# Mutating a nanobody against ATP synthase subunit epsilon

The target is F0F1 ATP synthase subunit epsilon from Entomoplasmataceae.

Target sequence: MGLKLRIVTPNGRFINDKVVDIVNIQSIDGDMGILEHSIPIVTALKIGVVTFREKDVTTYVHVHRGIMETDGELCTIITERLYLVDANKQRLETPHHLS

Starting nanobody, numbered sequentially along the chain: DVQLVESGGGLVQAGGSLRVSCAASGRTFSIIRMGWFRQAPGKEREFVAAIYWKVGFTYYADSVKGRFTISRDSAKNTVYLQMNSLKPEDTAVYYCAANTKFSPDLPLNPEDYDYWGQGTQVTVSS

The structures here are computed, so every effect on binding is a prediction rather than a measurement.

## Design 1: Position 55

The first mutation is valine 55 to phenylalanine, in the binder's CDR2 loop, where the valine rests against target Thr43 and Ala44. With phenylalanine in place, predicted binding falls. No reliable bound structure emerges, perhaps because the ring is too bulky for this stretch of strand.

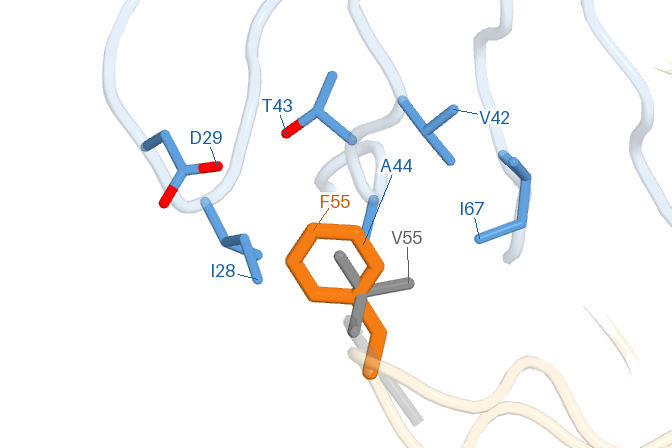
Valine 55 to phenylalanine near target Val42, Thr43 and Ala44, with the old side chain gray, the new one orange and target residues blue. Dashes in these pictures mark polar contacts in a single prediction; the text counts only contacts that most of the models share.

## Design 2: Positions 57 and 104

This design pairs phenylalanine 57 to isoleucine in CDR2 with proline 104 to aspartate in CDR3. The phenylalanine covers target Arg65, Gly66 and Ile67; the proline touches target Leu74 and hydrogen-bonds through its backbone to Arg6. The computed verdict is a loss. The binder's placement becomes uncertain, and either mutation could be responsible.

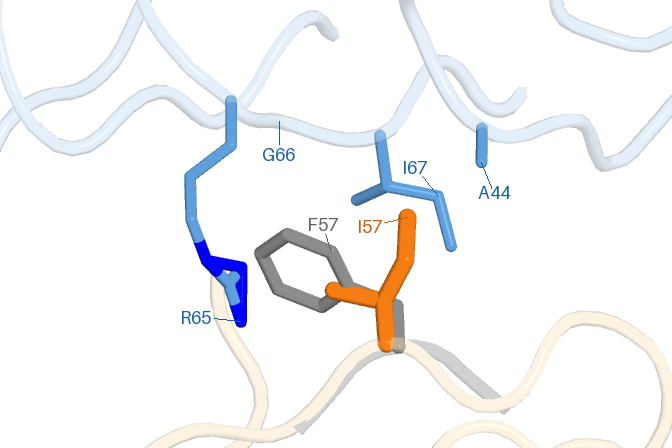
Phenylalanine 57 to isoleucine, laid onto the earlier design's pose beside target Arg65, Gly66 and Ile67.

## Design 3: Positions 52 and 58

Two CDR2 mutations come together: tyrosine 52 to lysine and threonine 58 to glutamine. The tyrosine lies against target Ile67, and the threonine hydrogen-bonds to target Arg65. The pair is predicted to impair binding. No dependable complex is modelled. Lysine may cover a hydrophobic residue poorly, but the two effects cannot be separated.

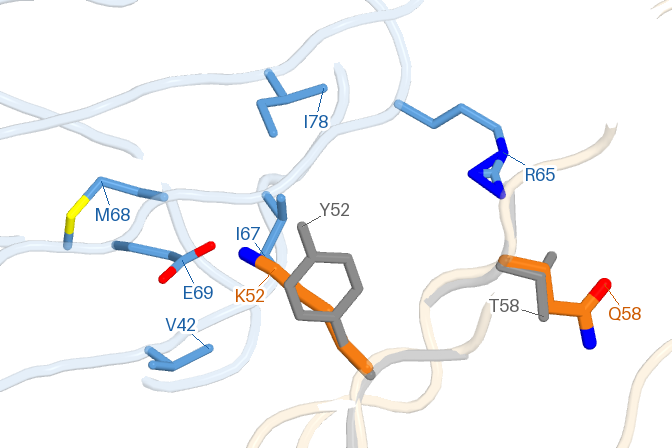
Tyrosine 52 to lysine and threonine 58 to glutamine, laid onto the earlier design's pose near target Arg65, Ile67 and Glu69.

## Design 4: Position 103

In CDR3, serine 103 to asparagine replaces a residue that only grazes target Glu69. The binder's predicted affinity falls. It has no well-defined position on the target, and so faint an original contact does not explain why.

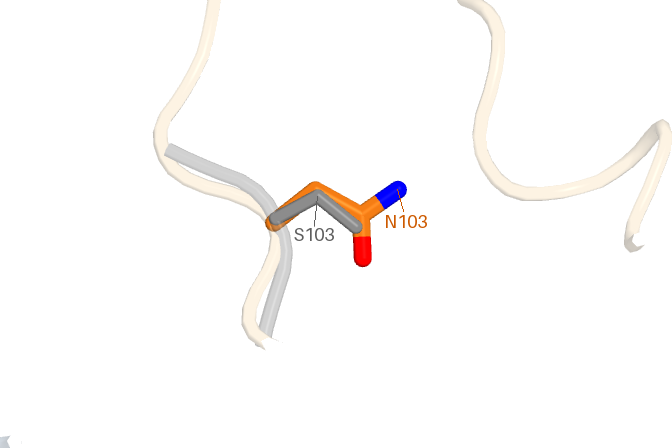
Serine 103 to asparagine, with no target residue close enough to be drawn.

## Design 5: Position 105

Aspartate 105 to tryptophan changes the CDR3 residue that forms a salt bridge with target Arg13. With tryptophan in place, modelled binding weakens. The binding arrangement is unresolved, plausibly because a neutral ring cannot supply the arginine's countercharge.

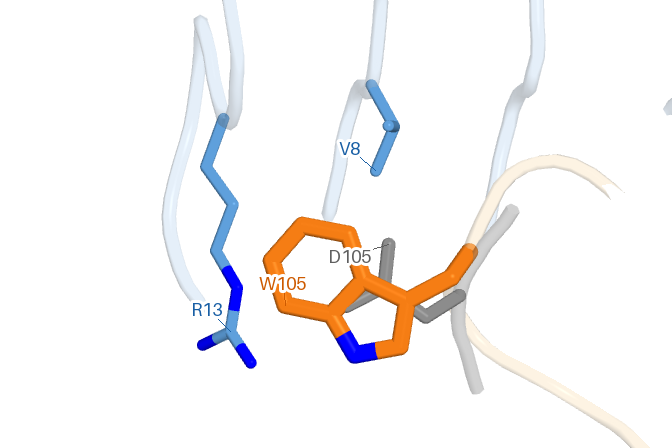
Aspartate 105 to tryptophan beside target Val8 and Arg13.

## Design 6: Positions 102 and 106

This design combines phenylalanine 102 to proline with leucine 106 to phenylalanine, both in CDR3. The original phenylalanine spans target Pro40, Val42, Glu69, Thr70 and Asp71, while the leucine meets target Val8 and Ile78. The prediction comes out as a loss. No convincing complex forms; lost coverage at 102, crowding at 106 or both could contribute.

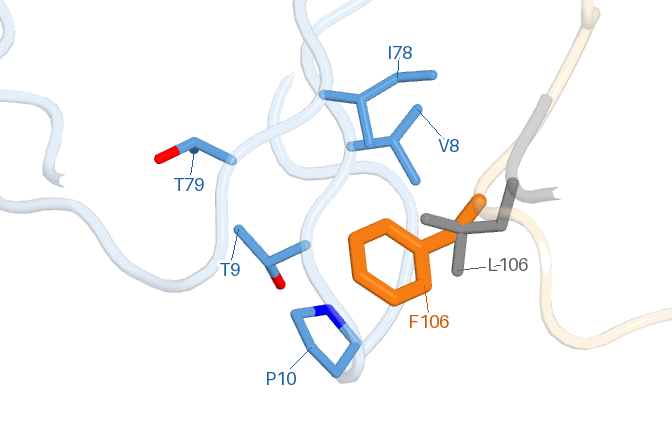
Leucine 106 to phenylalanine near target Val8, Thr9, Pro10 and Ile78.

## Design 7: Position 52

Tyrosine 52 to tryptophan enlarges the binder's ring against target Ile67. This mutation is predicted to improve binding. The tryptophan keeps that contact, reaches target Ile78 and hydrogen-bonds to Glu69, although binder Leu106 loses its own contact with Ile78. An indole seems well suited here, offering a broad face to two isoleucines and an NH group to the glutamate. This design becomes the parent sequence.

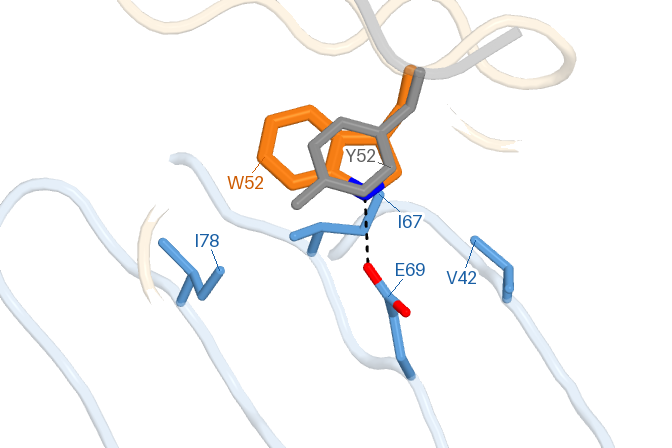
Tyrosine 52 to tryptophan among target Val42, Ile67, Glu69 and Ile78.

## Design 8: Positions 55 and 59

The CDR2 loop takes valine 55 to leucine and tyrosine 59 to valine. In the parent sequence, Val55 lightly touches target Val42, Thr43, Ala44 and Ile67, and Tyr59 brushes target Pro10. Predicted affinity drops sharply, with no trustworthy bound structure. Extra bulk at 55 would fit the result of design 1, but losing the ring at 59 could matter as much.

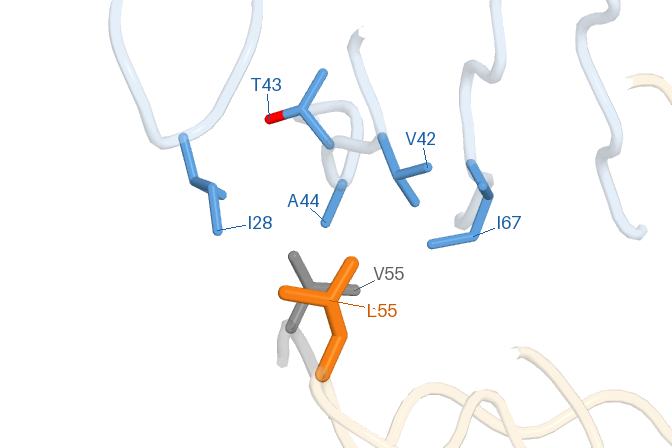
Valine 55 to leucine near target Val42, Thr43, Ala44 and Ile67.

## Design 9: Position 106

Leucine 106 to isoleucine moves a branch in the side chain that meets target Val8. With isoleucine in place, predicted binding falls steeply. The binder no longer settles clearly on the target. Because the two residues match in size and are both hydrophobic, shape is the likely issue.

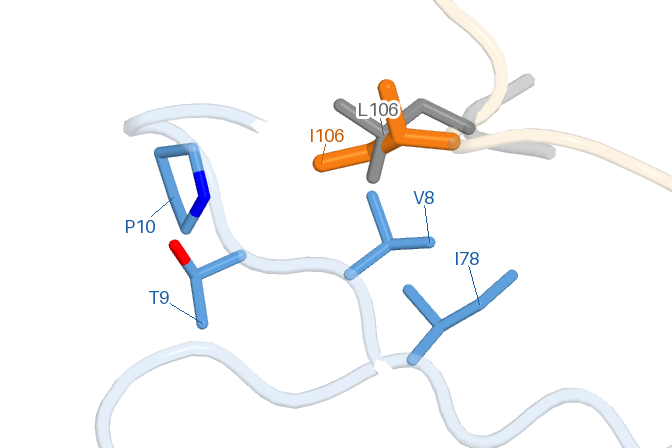
Leucine 106 to isoleucine near target Val8, Thr9, Pro10 and Ile78.

## Design 10: Position 105

Aspartate 105 to valine again changes the binder's partner for target Arg13. The computed verdict is a large loss, and the complex is poorly defined. A small neutral residue and a large one have now both fared badly, suggesting that the negative charge matters.

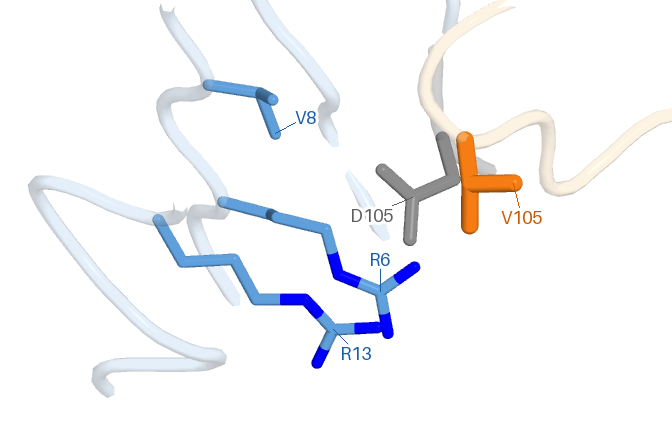
Aspartate 105 to valine near target Arg6, Val8 and Arg13.

## Design 11: Position 102

Phenylalanine 102 to proline now comes alone, removing the ring that spans target Pro40, Val42 and Glu69 through Asp71. It is expected to impair binding. No firm placement results. Proline likely covers too little of this patch, and it also constrains the loop's backbone.

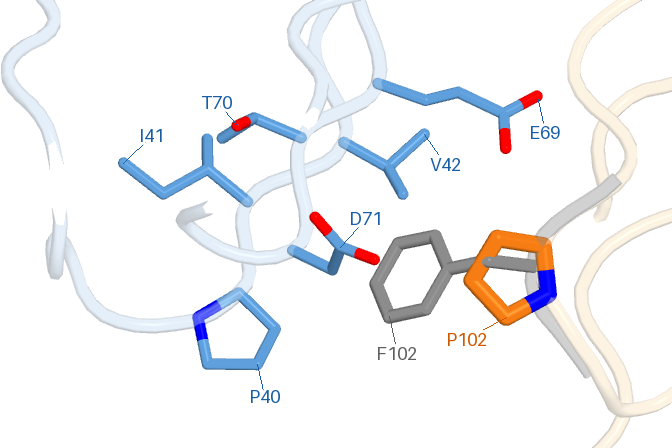
Phenylalanine 102 to proline near target Pro40, Val42, Glu69 and Asp71.

## Design 12: Position 102

Phenylalanine 102 to arginine puts a long, charged side chain where the ring covers that same patch. Predicted affinity holds about steady. The arginine gives up target Pro40 and Val42 but lies along Glu69, Thr70 and Asp71, hydrogen-bonding to the Glu69 backbone and forming a salt bridge with Asp71. Binder Pro104 also gains contacts with target Leu74 and Thr76. These gains seem to offset the lost hydrophobic packing, and the parent sequence keeps phenylalanine.

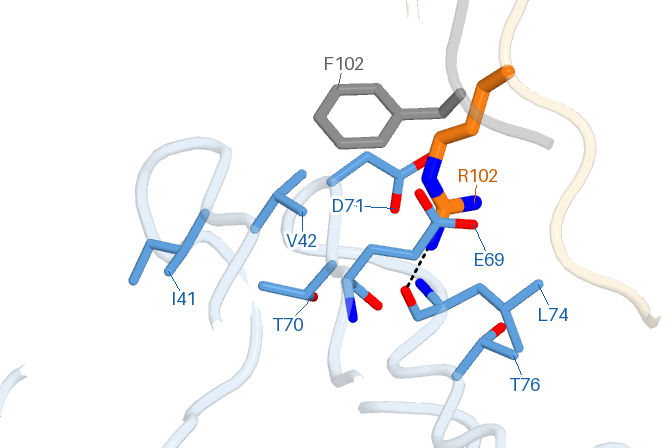
Phenylalanine 102 to arginine beside target Glu69, Thr70 and Asp71.

## Design 13: Position 59

Tyrosine 59 to histidine shrinks a binder ring that just reaches target Pro10. With histidine in place, modelled binding falls sharply, and no reliable complex emerges. A smaller, polar ring may pack less well, though such a light contact does not explain the size of the drop.

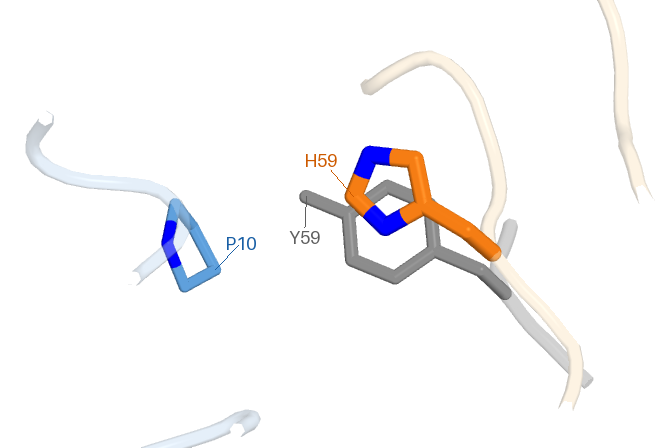
Tyrosine 59 to histidine beside target Pro10.

## Design 14: Position 102

Phenylalanine 102 to valine puts a short hydrophobic residue in place of the ring over target Pro40, Val42 and Glu69 through Asp71. The predicted result is a loss, with the binder's placement in doubt. Since arginine is tolerated and proline is not, reach appears to matter more here than hydrophobicity alone.

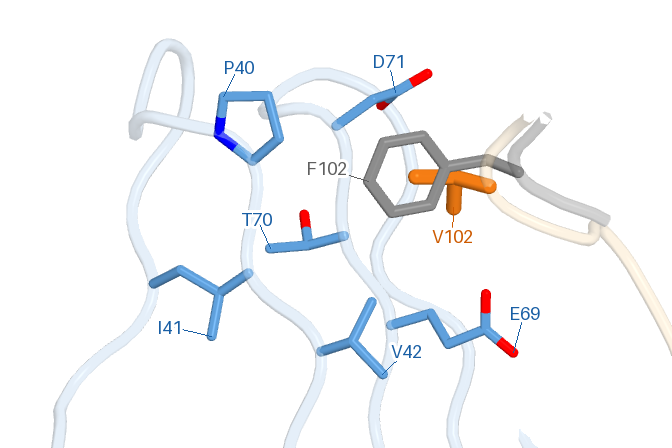
Phenylalanine 102 to valine near target Pro40, Val42, Glu69 and Asp71.

## Design 15: Positions 59 and 104

This design joins tyrosine 59 to tryptophan with proline 104 to alanine. The tyrosine skims target Pro10, and the proline's backbone hydrogen-bonds to target Arg6. Together, the mutations are predicted to improve binding greatly. The tryptophan spreads across target Pro10, Ile78, Thr79 and Glu80, the alanine keeps the Arg6 bond, and binder Leu106 gains target Thr9. The broader ring and a freer CDR3 backbone could both help, but neither mutation is tested alone. Both enter the parent sequence.

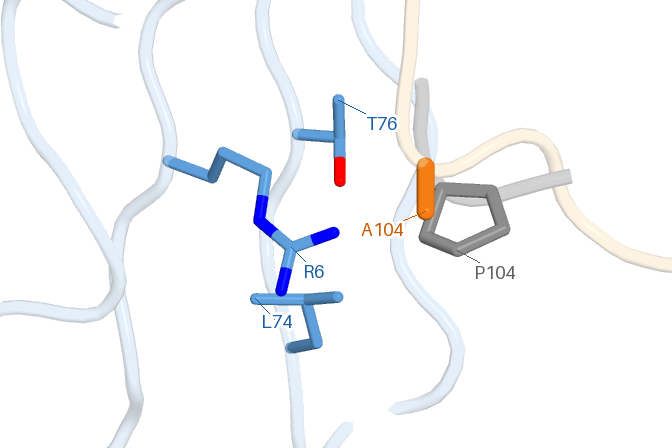
Proline 104 to alanine near target Arg6, Leu74 and Thr76.

## Design 16: Position 57

Phenylalanine 57 to glutamine replaces the binder's ring over target Arg65, Gly66 and Ile67. Computed affinity falls steeply. The glutamine retains only the Ile67 contact. Glycine has no side chain, so it likely leaves a flat surface that a ring covers better than a flexible, polar chain.

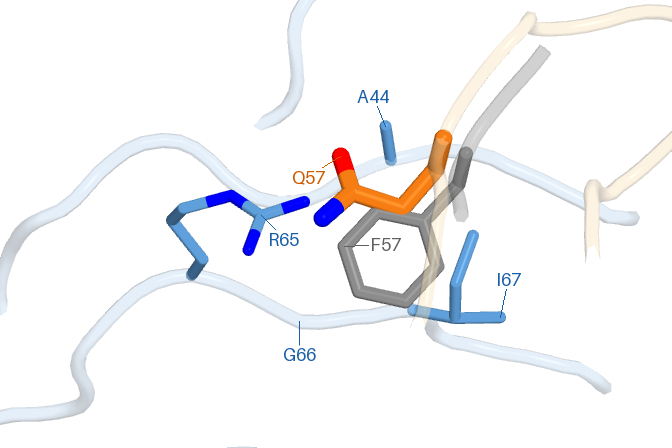
Phenylalanine 57 to glutamine beside target Arg65, Gly66 and Ile67.

## Design 17: Position 103

Serine 103 to alanine removes a hydroxyl from a binder residue that now makes a backbone hydrogen bond to target Glu69. With alanine in place, predicted binding rises. The alanine only grazes target Arg6 and Glu69, while the backbone bond to Glu69 now comes from binder Ala104. Given the result with asparagine, a small nonpolar residue may let the loop sit better. The mutation joins the parent sequence.

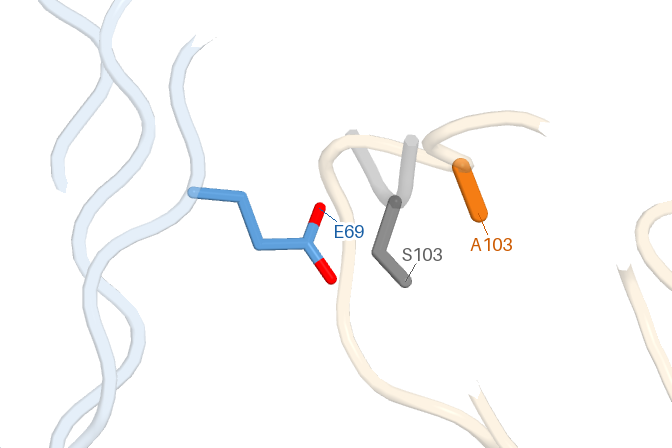
Serine 103 to alanine beside target Glu69.

## Design 18: Position 106

Leucine 106 to alanine shortens the side chain resting on target Val8 and Thr9. The computed verdict is a heavy loss. The alanine scarcely reaches Val8, and binder Ala104 loses its bond to target Glu69 and its contact with Thr76. Binder Pro107 and Leu108 gain target Ile78 and Pro10, respectively, suggesting that the loop shifts without recovering what leucine provides.

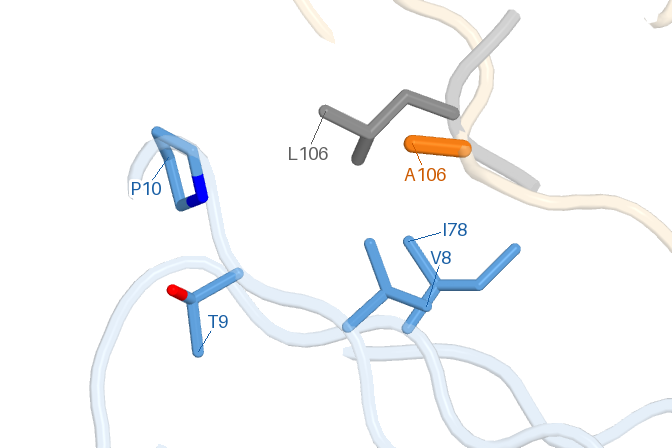
Leucine 106 to alanine near target Val8, Thr9, Pro10 and Ile78.

## Design 19: Position 106

Leucine 106 to arginine introduces a charge where the binder meets target Val8 and Thr9. It is expected to impair binding severely. The arginine finds no lasting contact, and binder Ala104 again loses target Glu69 and Thr76. Binder Arg33 gains a salt bridge with target Glu69, binder Ala103 a backbone bond to target Arg6, and binder Leu108 a contact with target Pro10. These apparently cannot replace a well-fitted hydrophobic anchor.

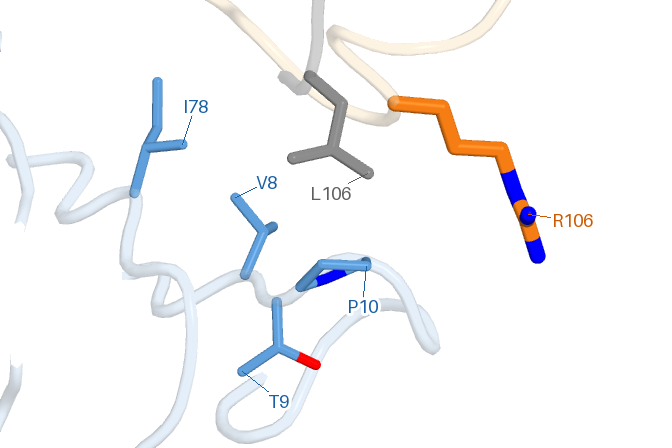
Leucine 106 to arginine near target Val8, Thr9, Pro10 and Ile78.

## What this target wants from a binder

Design 17 is the best overall, carrying Trp52, Trp59, Ala103 and Ala104. It has a confidently modelled interface and is predicted to bind far better than the starting nanobody.

Final sequence: DVQLVESGGGLVQAGGSLRVSCAASGRTFSIIRMGWFRQAPGKEREFVAAIWWKVGFTWYADSVKGRFTISRDSAKNTVYLQMNSLKPEDTAVYYCAANTKFAADLPLNPEDYDYWGQGTQVTVSS

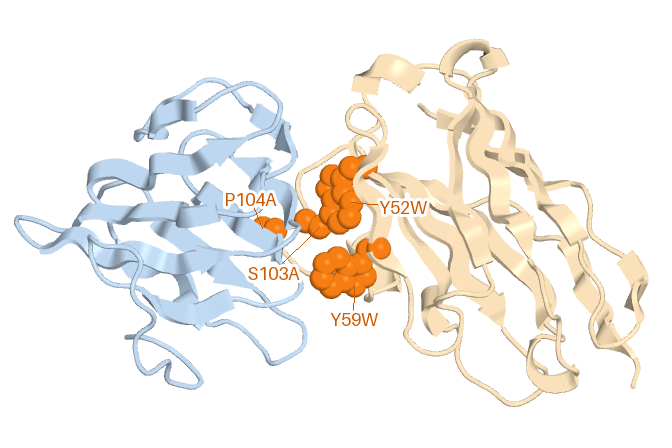
The final complex, with the target pale blue, the binder pale orange and side chains that differ from the start as orange spheres.

In CDR2, the predictions favor broad aromatic side chains. Binder Trp52 covers target Ile67 and Ile78 and bonds to Glu69, while binder Phe57 covers target Arg65 through Ile67. Binder Trp59 spans target Pro10 and Ile78 through Glu80, although its benefit appears only alongside Ala104. Among these rings, the binder keeps a compact Val55 against target Val42 through Ala44, and the backbone of its Thr58 bonds to target Arg65.

In CDR3, the predictions favor a side chain with reach at 102, where phenylalanine and arginine fare similarly. Alanines at 103 and 104 accompany backbone bonds from 104 to target Arg6 and Glu69. Binder Asp105 supplies the countercharge for target Arg13, and binder Leu106 fits against target Val8 and Thr9.

The predictions argue against a bulky ring at binder position 55, smaller or more polar replacements for the rings at 57 and 59, short residues at 102, asparagine at 103 and loss of the charge at 105. At 106 they favor keeping leucine, since even isoleucine brings a large predicted loss.